Interviewer: The target is Polycomb group protein FIE1-like isoform X2, from flowering plants.

Its sequence is MCKYLQSFVGHGDSVNEIRTQPLKPSLVVSASKDESVRLWNVHTGICILIFAGAGGHRNKVLSVDFHPSDIYRIASCGMDNTVKIWSMKEFWTYVEKSFRWTDLPSKFPTKYVQFPVFIASVHSNYVDCTRWLGDFVLSKSVDNEIVLWEPKTKEQSPGEGAVDILQKYPVPECDIWFIKFSCDFHYNAAAIGKREPCIGRQFVGMQPKEAKVLVQERFINT

The starting minibinder is GISELLAILKERKKIFKELAKKVKKKKKKGHKYVNYDAIEKKLKKLFKKAEKMEKDVEKGNASEEDIEKVIAQLDIIISIAASAL

Here is the predicted structure of the unmutated complex.
């Protein structure tokens, strides 16, 4: 949604994707070529959290997504061939502070979140799109490999873990290595209220051997 | 209310049973891209979660939010399983 423009200053390079928190639309998350993911308060322009550091991505971040029903979880992916899952739970006081903040946004004590709660190496090349489907993760590599999976581990420590792969979707004729899934958090949330699950039909209606990925640009218009 | 959400939960359990039977049949054939064993395991796990939720509702130990979250989880895996058949 572009009619309420807010400037988000702080990324050291281009932003590849911006997503809105479906459970708290005043929050957005961004993925950047500067190897970071950032959480923003849309009303104040405050950068609340920076997901970067010792456990962070080691190359450009290409995609990011909020978990549809767990307000704390974020998935990100990029050119280090990983999908990383982050939790904001222990940093939520910074989110709350950003709504009470009365000084300049640039003076906010932005917090670095250095370690994801899970690292997945499902793909052998750049991962250019990730989306939550409930507790499942859908991710795509630039080799046109689309995989639906879930983390296996309970009680997550920082580090790489095993995944349960449910399904793969071959995309043999895709010429565009930067492709985003058509995922709408509204449709996932509306399934709870018996609303139309159009995004789920669009994804799960693809046959594995016949899959074609529709390109959808959601950066500014979400 | 809670009684309406419980009715929805019971309806979803019926759909689960039908899907689980179809997935079990497909599992025997195997598939290059679909892991029917993993899908079946998730269906069984969430079915047990739905049964636990029903009992929690009968004991008065479940909120509307709790029931809605379980229904949403069921709807996601139902959609995945249906599309894989």
């Amino acid at each position: 949604m572009c009619k309420y423009l807010q400037s988000f200053v702080g990324h050291g390079d281009s932003v590849n994707e911006i997503r809105t928190q479906p459970l708290k639309p005043s929050l957005v998350v961004s993925a950047s070529k500067d190897e970071s993911v950032r959480l923003w308060n849309v009303h104040t322009g405050i950068c609340i959290l920076i997901f970067a550091g010792a456990g962070g991505h080691r190359n450009k971040v290409l995609s990011v997504d909020f978990h549809p029903s767990d307000i704390y979880r974020i998935a990100s992916c990029g050119m280090d061939n990983t999908v990383k899952i982050w939790s904001m739970k222990e940093f939520w006081t910074y989110v709350e502070k950003s709504f009470r903040w009365t000084d300049l946004p640039s003076k906010f004590p932005t917090k670095y979140v250095q370690f994801p709660v899970f690292i997945a190496s499902v793909h052998s090349n750049y991962v250019d799109c990730t989306r939550w489907l409930g507790d499942f993760v859908l991710s795509k590599s630039v080799d046109n490999e689309i995989v639906l999976w879930e983390p296996k581990t309970k009680e997550q420590s920082p580090g790489e873990g095993a995944v349960d792969i449910l399904q793969k979707y071959p995309v043999p004729e895709c010429d565009i290595w930067f492709i985003k899934f058509s995922c709408d958090f509204h449709y996932n949330a509306a399934a709870i209220g018996k609303r139309e699950p159009c995004i789920g039909r669009q994804f799960v209606g693809m046959q594995p051997k016949e899959a074609k990925v529709l390109v959808q640009e959601r950066f500014i218009n979400t | 209310g809670i009684s309406e959400l419980l009715a929805i939960l019971k309806e979803r359990k019926k759909i689960f049973k039908e899907l689980a039977k179809k997935v079990k049949k497909k599992k025997k054939k195997g598939h290059k891209y679909v892991n029917y064993d993993a899908i079946e395991k998730k269906l069984k796990k969430l079915f047990k979660k739905a049964e636990k939720m029903e009992k929690d509702v009968e004991k008065g130990n479940a909120s509307e939010e709790d029931i809605e979250k379980v229904i949403a989880q069921l709807d996601i895996i139902i959609s995945i399983a249906a599309s894989a058949l």

What surface does the binder cover?

Designer: Mainly a patch of strands, with hydrophobic L133, F136, L148 and L166 alongside acidic E150. The binder's third helix rests I76, I77 and I80 there, its second supplies I39 and K42, and its loop residues Y33 and N35 make backbone hydrogen bonds with target K168 and L166. All structures and binding changes here are computed predictions, not observations.

Interviewer: How does the binder replacement D75E fare against the starting design?

Designer: Far worse, by prediction. Neither acid holds a steady target contact from this third-helix position. The pose shifts, but the contacts don't explain the loss.

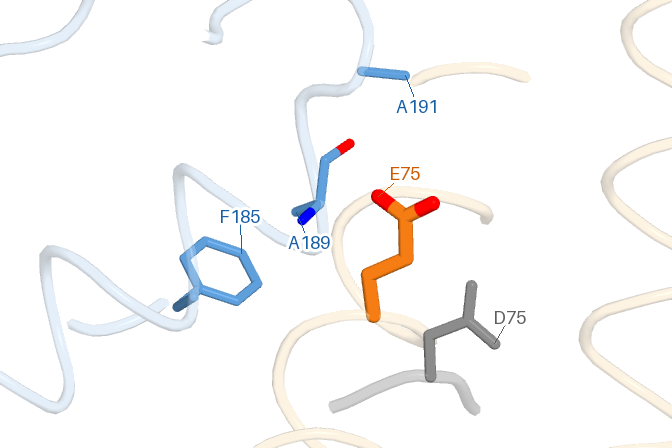
D75E near target F185, A189 and A191, with the old side chain gray, the new one orange and target residues blue. Throughout, dashed lines are the polar contacts of just the one model drawn; the text counts only contacts that most of the models share.

Interviewer: Would I76T beat the running best?

Designer: Probably not; they're predicted to be about even. Threonine still meets target L133 and F136, so a smaller side chain with the same branching seems tolerated. I76 stays.

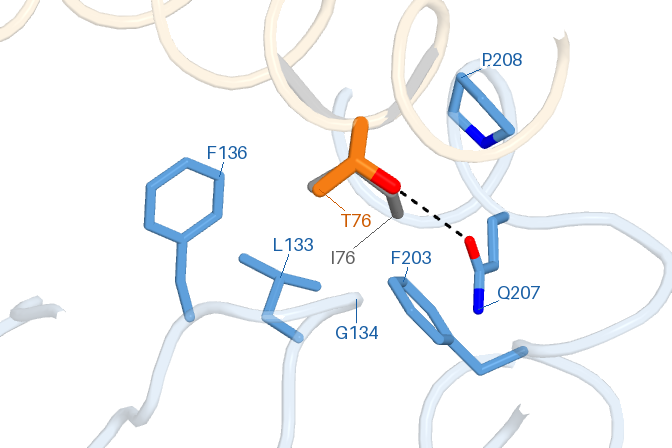
I76T with target L133, G134 and F136, the old binder laid onto the new pose.

Interviewer: Does V34P with I39Y raise, lower or preserve binding?

Designer: It lowers predicted binding sharply, and no reliable pose emerges. V34 lies against target Q167, and I39 against L166. Proline might distort the hydrogen-bonded loop, or tyrosine might crowd L166.

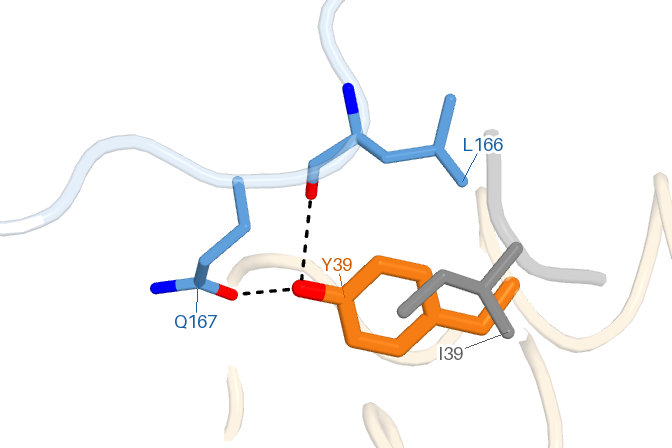
I39Y with target L166 and Q167.

Interviewer: What happens with E68A?

Designer: Predicted binding is roughly unchanged. This third-helix position has no lasting target contact either way, so its charge appears dispensable.

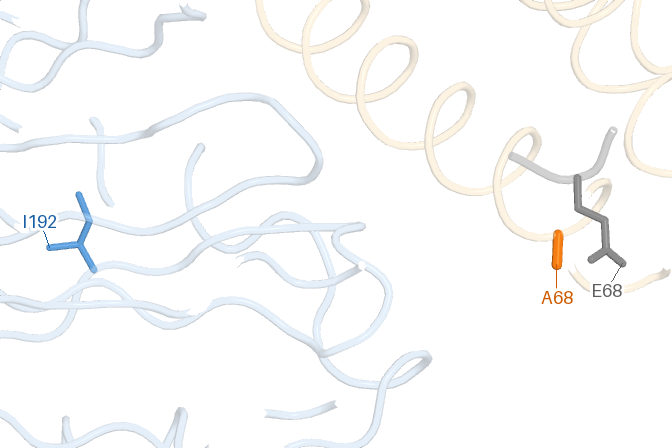
E68A near target I192.

Interviewer: Are I8M, Y33W and A72R likely to hurt the interaction?

Designer: Yes, the prediction is plainly worse. In the first helix, methionine loses I8's contact with target K194. Tryptophan keeps the backbone bond to K168 and the packing against K168 and P170, while R72 finds no partner. No single replacement can be blamed.

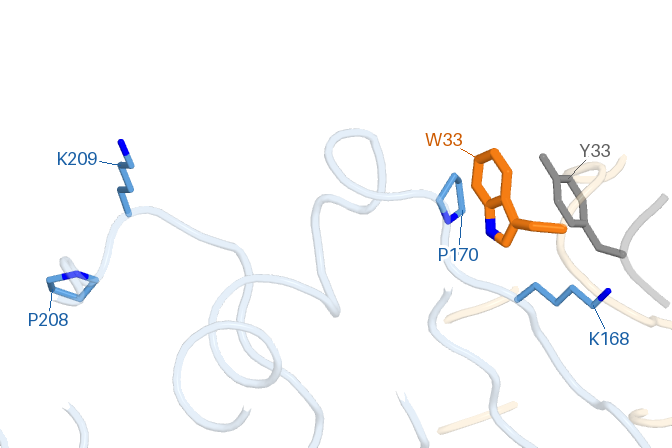
Y33W with target K168, P170, P208 and K209.

Interviewer: How do Y33V, E68Q and I76G fare together?

Designer: Far worse in the model, which cannot place the binder with confidence. Valine removes the ring lying on target K168 and P170. Glycine removes the side chain covering L133 and F136 and may loosen the helix. Both are likelier causes than the change at noncontacting position 68.

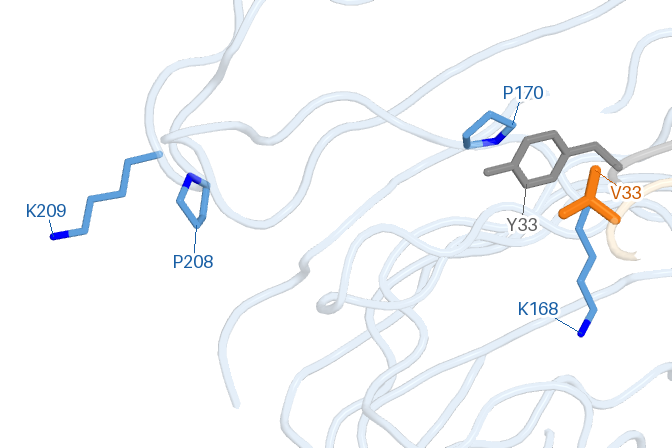
Y33V with target K168, P170, P208 and K209.

Interviewer: Would V57T, I67L and I76V beat the running best?

Designer: Probably not; they're predicted to fall plainly short. V76 keeps target L133 and F136 and adds G134, while positions 57 and 67 stay off the interface. Those replacements might disturb the binder's own helices, but the contacts give no explanation.

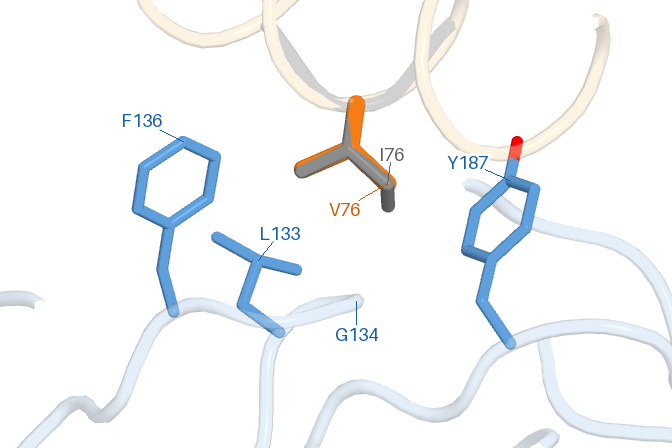
I76V with target L133, G134 and F136, the old binder laid onto the new pose.

Interviewer: Do K42L and I80M raise, lower or preserve binding?

Designer: They lower it greatly in the prediction, leaving the pose uncertain. K42 lies along target F136 and forms a salt bridge with E150, which leucine cannot do. Flexible methionine may also fit L133, F136 and L148 less well than I80.

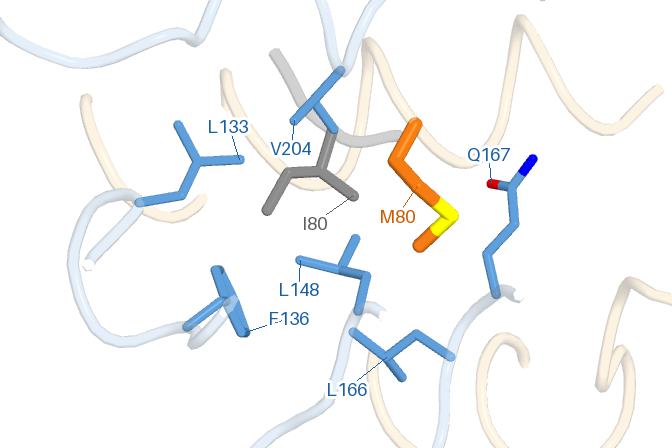
I80M with target L133, F136, L148 and L166.

Interviewer: What happens with S79L and S83N?

Designer: Predicted binding improves, and this becomes the running best. S79 only grazes target G200 and V204, whereas leucine settles against M206 and L214. Position 83, previously unengaged, now meets F203. As the pose shifts, binder K42 also gains a salt bridge with D164. The third helix plausibly covers more hydrophobic surface, though the credit belongs to the pair.

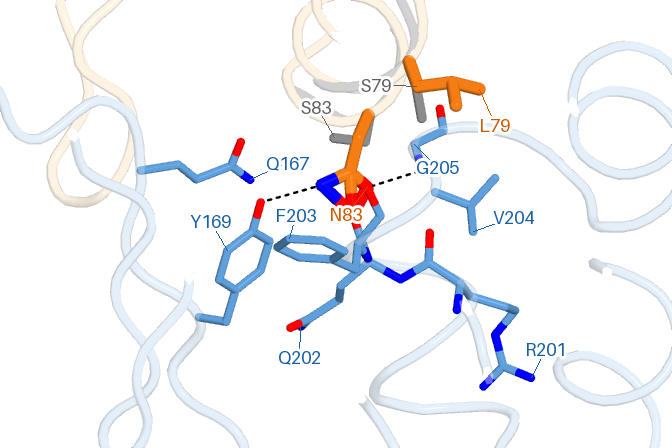
S79L and S83N with target Q202, F203 and V204, the old binder laid onto the new pose.

Interviewer: Are Q73R, D75I and N83S likely to hurt?

Designer: Yes, the predicted loss is large. Restoring serine gives up the packing on target F203 for a faint touch on Q167. R73, like Q73, just brushes D135, and I75 scarcely reaches I199 and F203. Binder K42 also leaves F136 and lies against D164. Lost packing may matter, but these effects can't be separated.

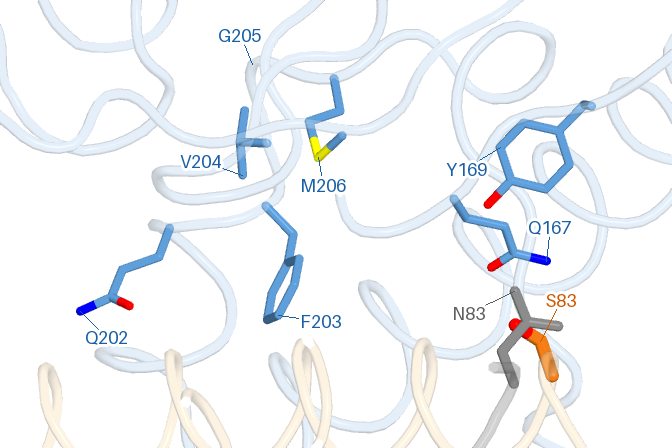
N83S with target Q167, Y169 and F203.

Interviewer: How do I76V, I80G and A84K fare?

Designer: Far worse, with no trustworthy pose predicted. I suspect glycine most, since it strips away the side chain covering target L133, F136 and L148. Valine also trims that packing, and lysine adds charge where A84 skims Q167.

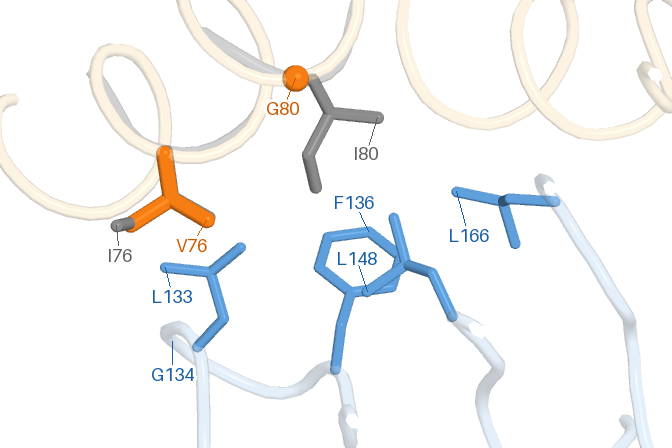
I76V and I80G with target L133, F136 and L148, the variant laid onto the earlier design's pose.

Interviewer: Would D75L with I80L beat the running best?

Designer: Probably not; the prediction falls far short. L80 meets the same target L133, F136 and L148, and L75 hardly touches A189. Leucine's shape could matter, but so could losing D75, since replacing that alone also fares poorly.

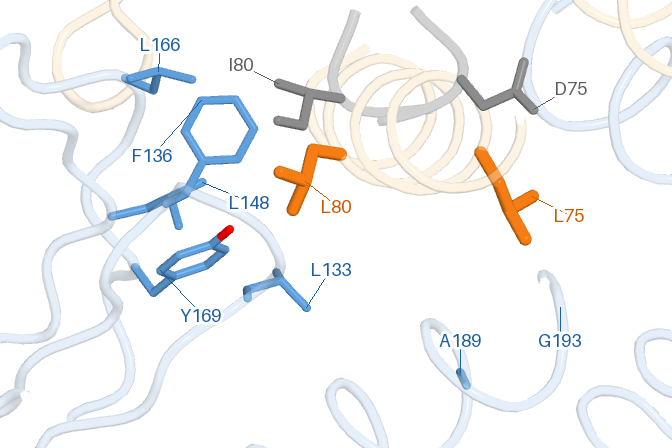
D75L and I80L with target L133, F136, L148 and A189.

Interviewer: Does A38V raise, lower or preserve binding?

Designer: It raises predicted binding and is carried forward. In the second helix, alanine touches target L166, while valine reaches D164 too. Binder N35 moves its packing from L166 to I165, and K42 leans against D164. The extra bulk probably fills space beside that strand.

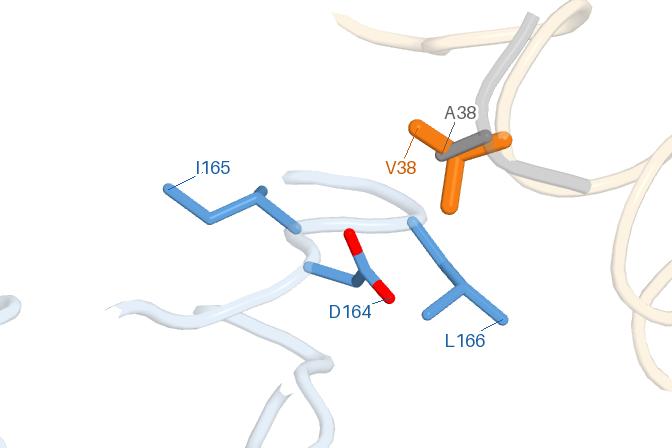
A38V with target D164, I165 and L166.

Interviewer: What happens with E18R, I80E and A82F?

Designer: Predicted binding gets much weaker, and no dependable pose remains. E18 and A82 have no steady target contacts, but I80 sits among L133, F136, L148 and L166. Burying a charge there is the likeliest problem, though this round doesn't isolate it.

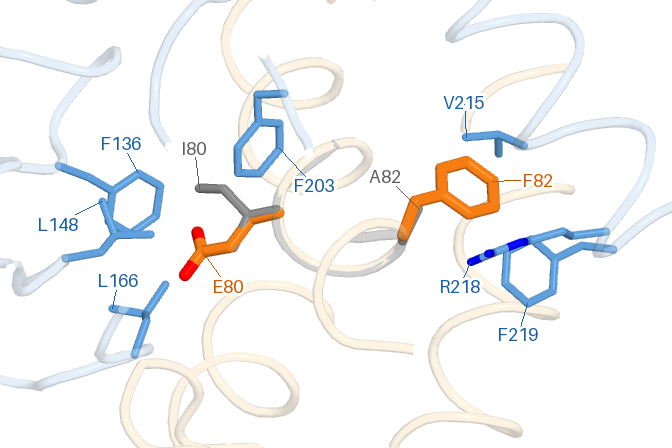
I80E and A82F with target F136, L148, L166 and F203, the variant laid onto the earlier design's pose.

Interviewer: Are E68K and L79M likely to hurt?

Designer: No, the predicted interaction stays about the same. K68 remains unengaged. L79 has no steady contact in the running best's current pose, while methionine reaches target L133 and I192, but binder N35 loses its packing on I165. The changes may offset each other, and neither replacement is kept.

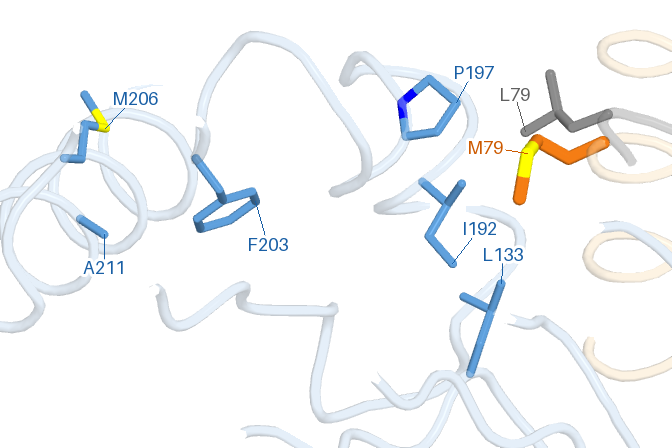
L79M with target L133, I192, F203 and M206.

Interviewer: How do K41R, K69L and I76V fare?

Designer: Better, by prediction, and all are kept. In the second helix, arginine forms a salt bridge with target D164 that K41 lacks. L69, replacing an unengaged lysine, only skims target S69. V76 retains L133 and F136 and adds G134 and M206, while binder L79 now rests on F203 and M206. Valine also appears in poorer variants, so it can't be credited alone.

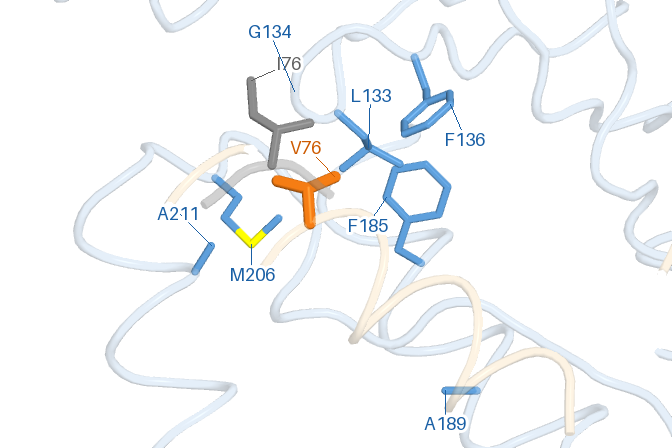
I76V with target L133, G134, F136 and M206.

Interviewer: Which design is best overall?

Designer: The one carrying A38V, K41R, K69L, I76V, S79L and S83N. It is predicted to bind far better than the start, with a confidently modelled interface.

Its sequence is GISELLAILKERKKIFKELAKKVKKKKKKGHKYVNYDVIERKLKKLFKKAEKMEKDVEKGNASEEDIELVIAQLDVIILIAANAL

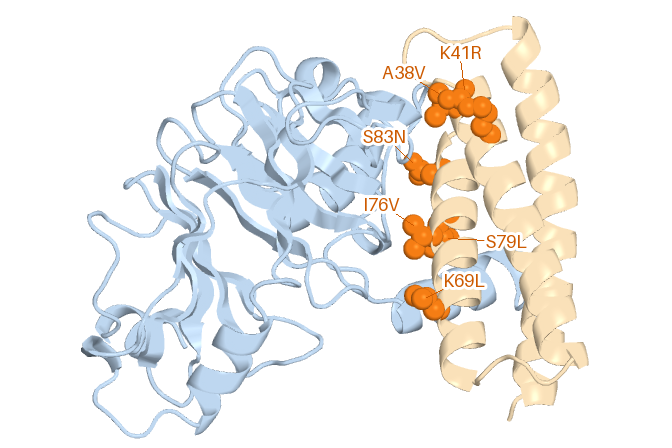
The final complex, with the target pale blue, the binder pale orange and side chains that differ from the start as orange spheres.

Interviewer: What does this target want from a binder?

Designer: The predictions favor hydrophobic side chains along the third helix: V76, I77 and I80 over the patch around target F136, and L79 toward F203 and M206. Position 76 has some latitude, whereas every variant replacing I80 fares far worse, though always alongside other changes.

They also favor a loop that hydrogen-bonds to the target backbone through Y33 and N35, with a ring at 33 against K168 and P170. In the second helix, branched V38 and I39 cover target L166, while positive R41 pairs with D164, and K42 with both E150 and D164.

They argue, mostly from combined replacements, against glycine or buried charge at the hydrophobic patch, proline in the loop and losing K42's charge. Position 68 looks permissive, but D75 is best left alone despite having no steady target contact.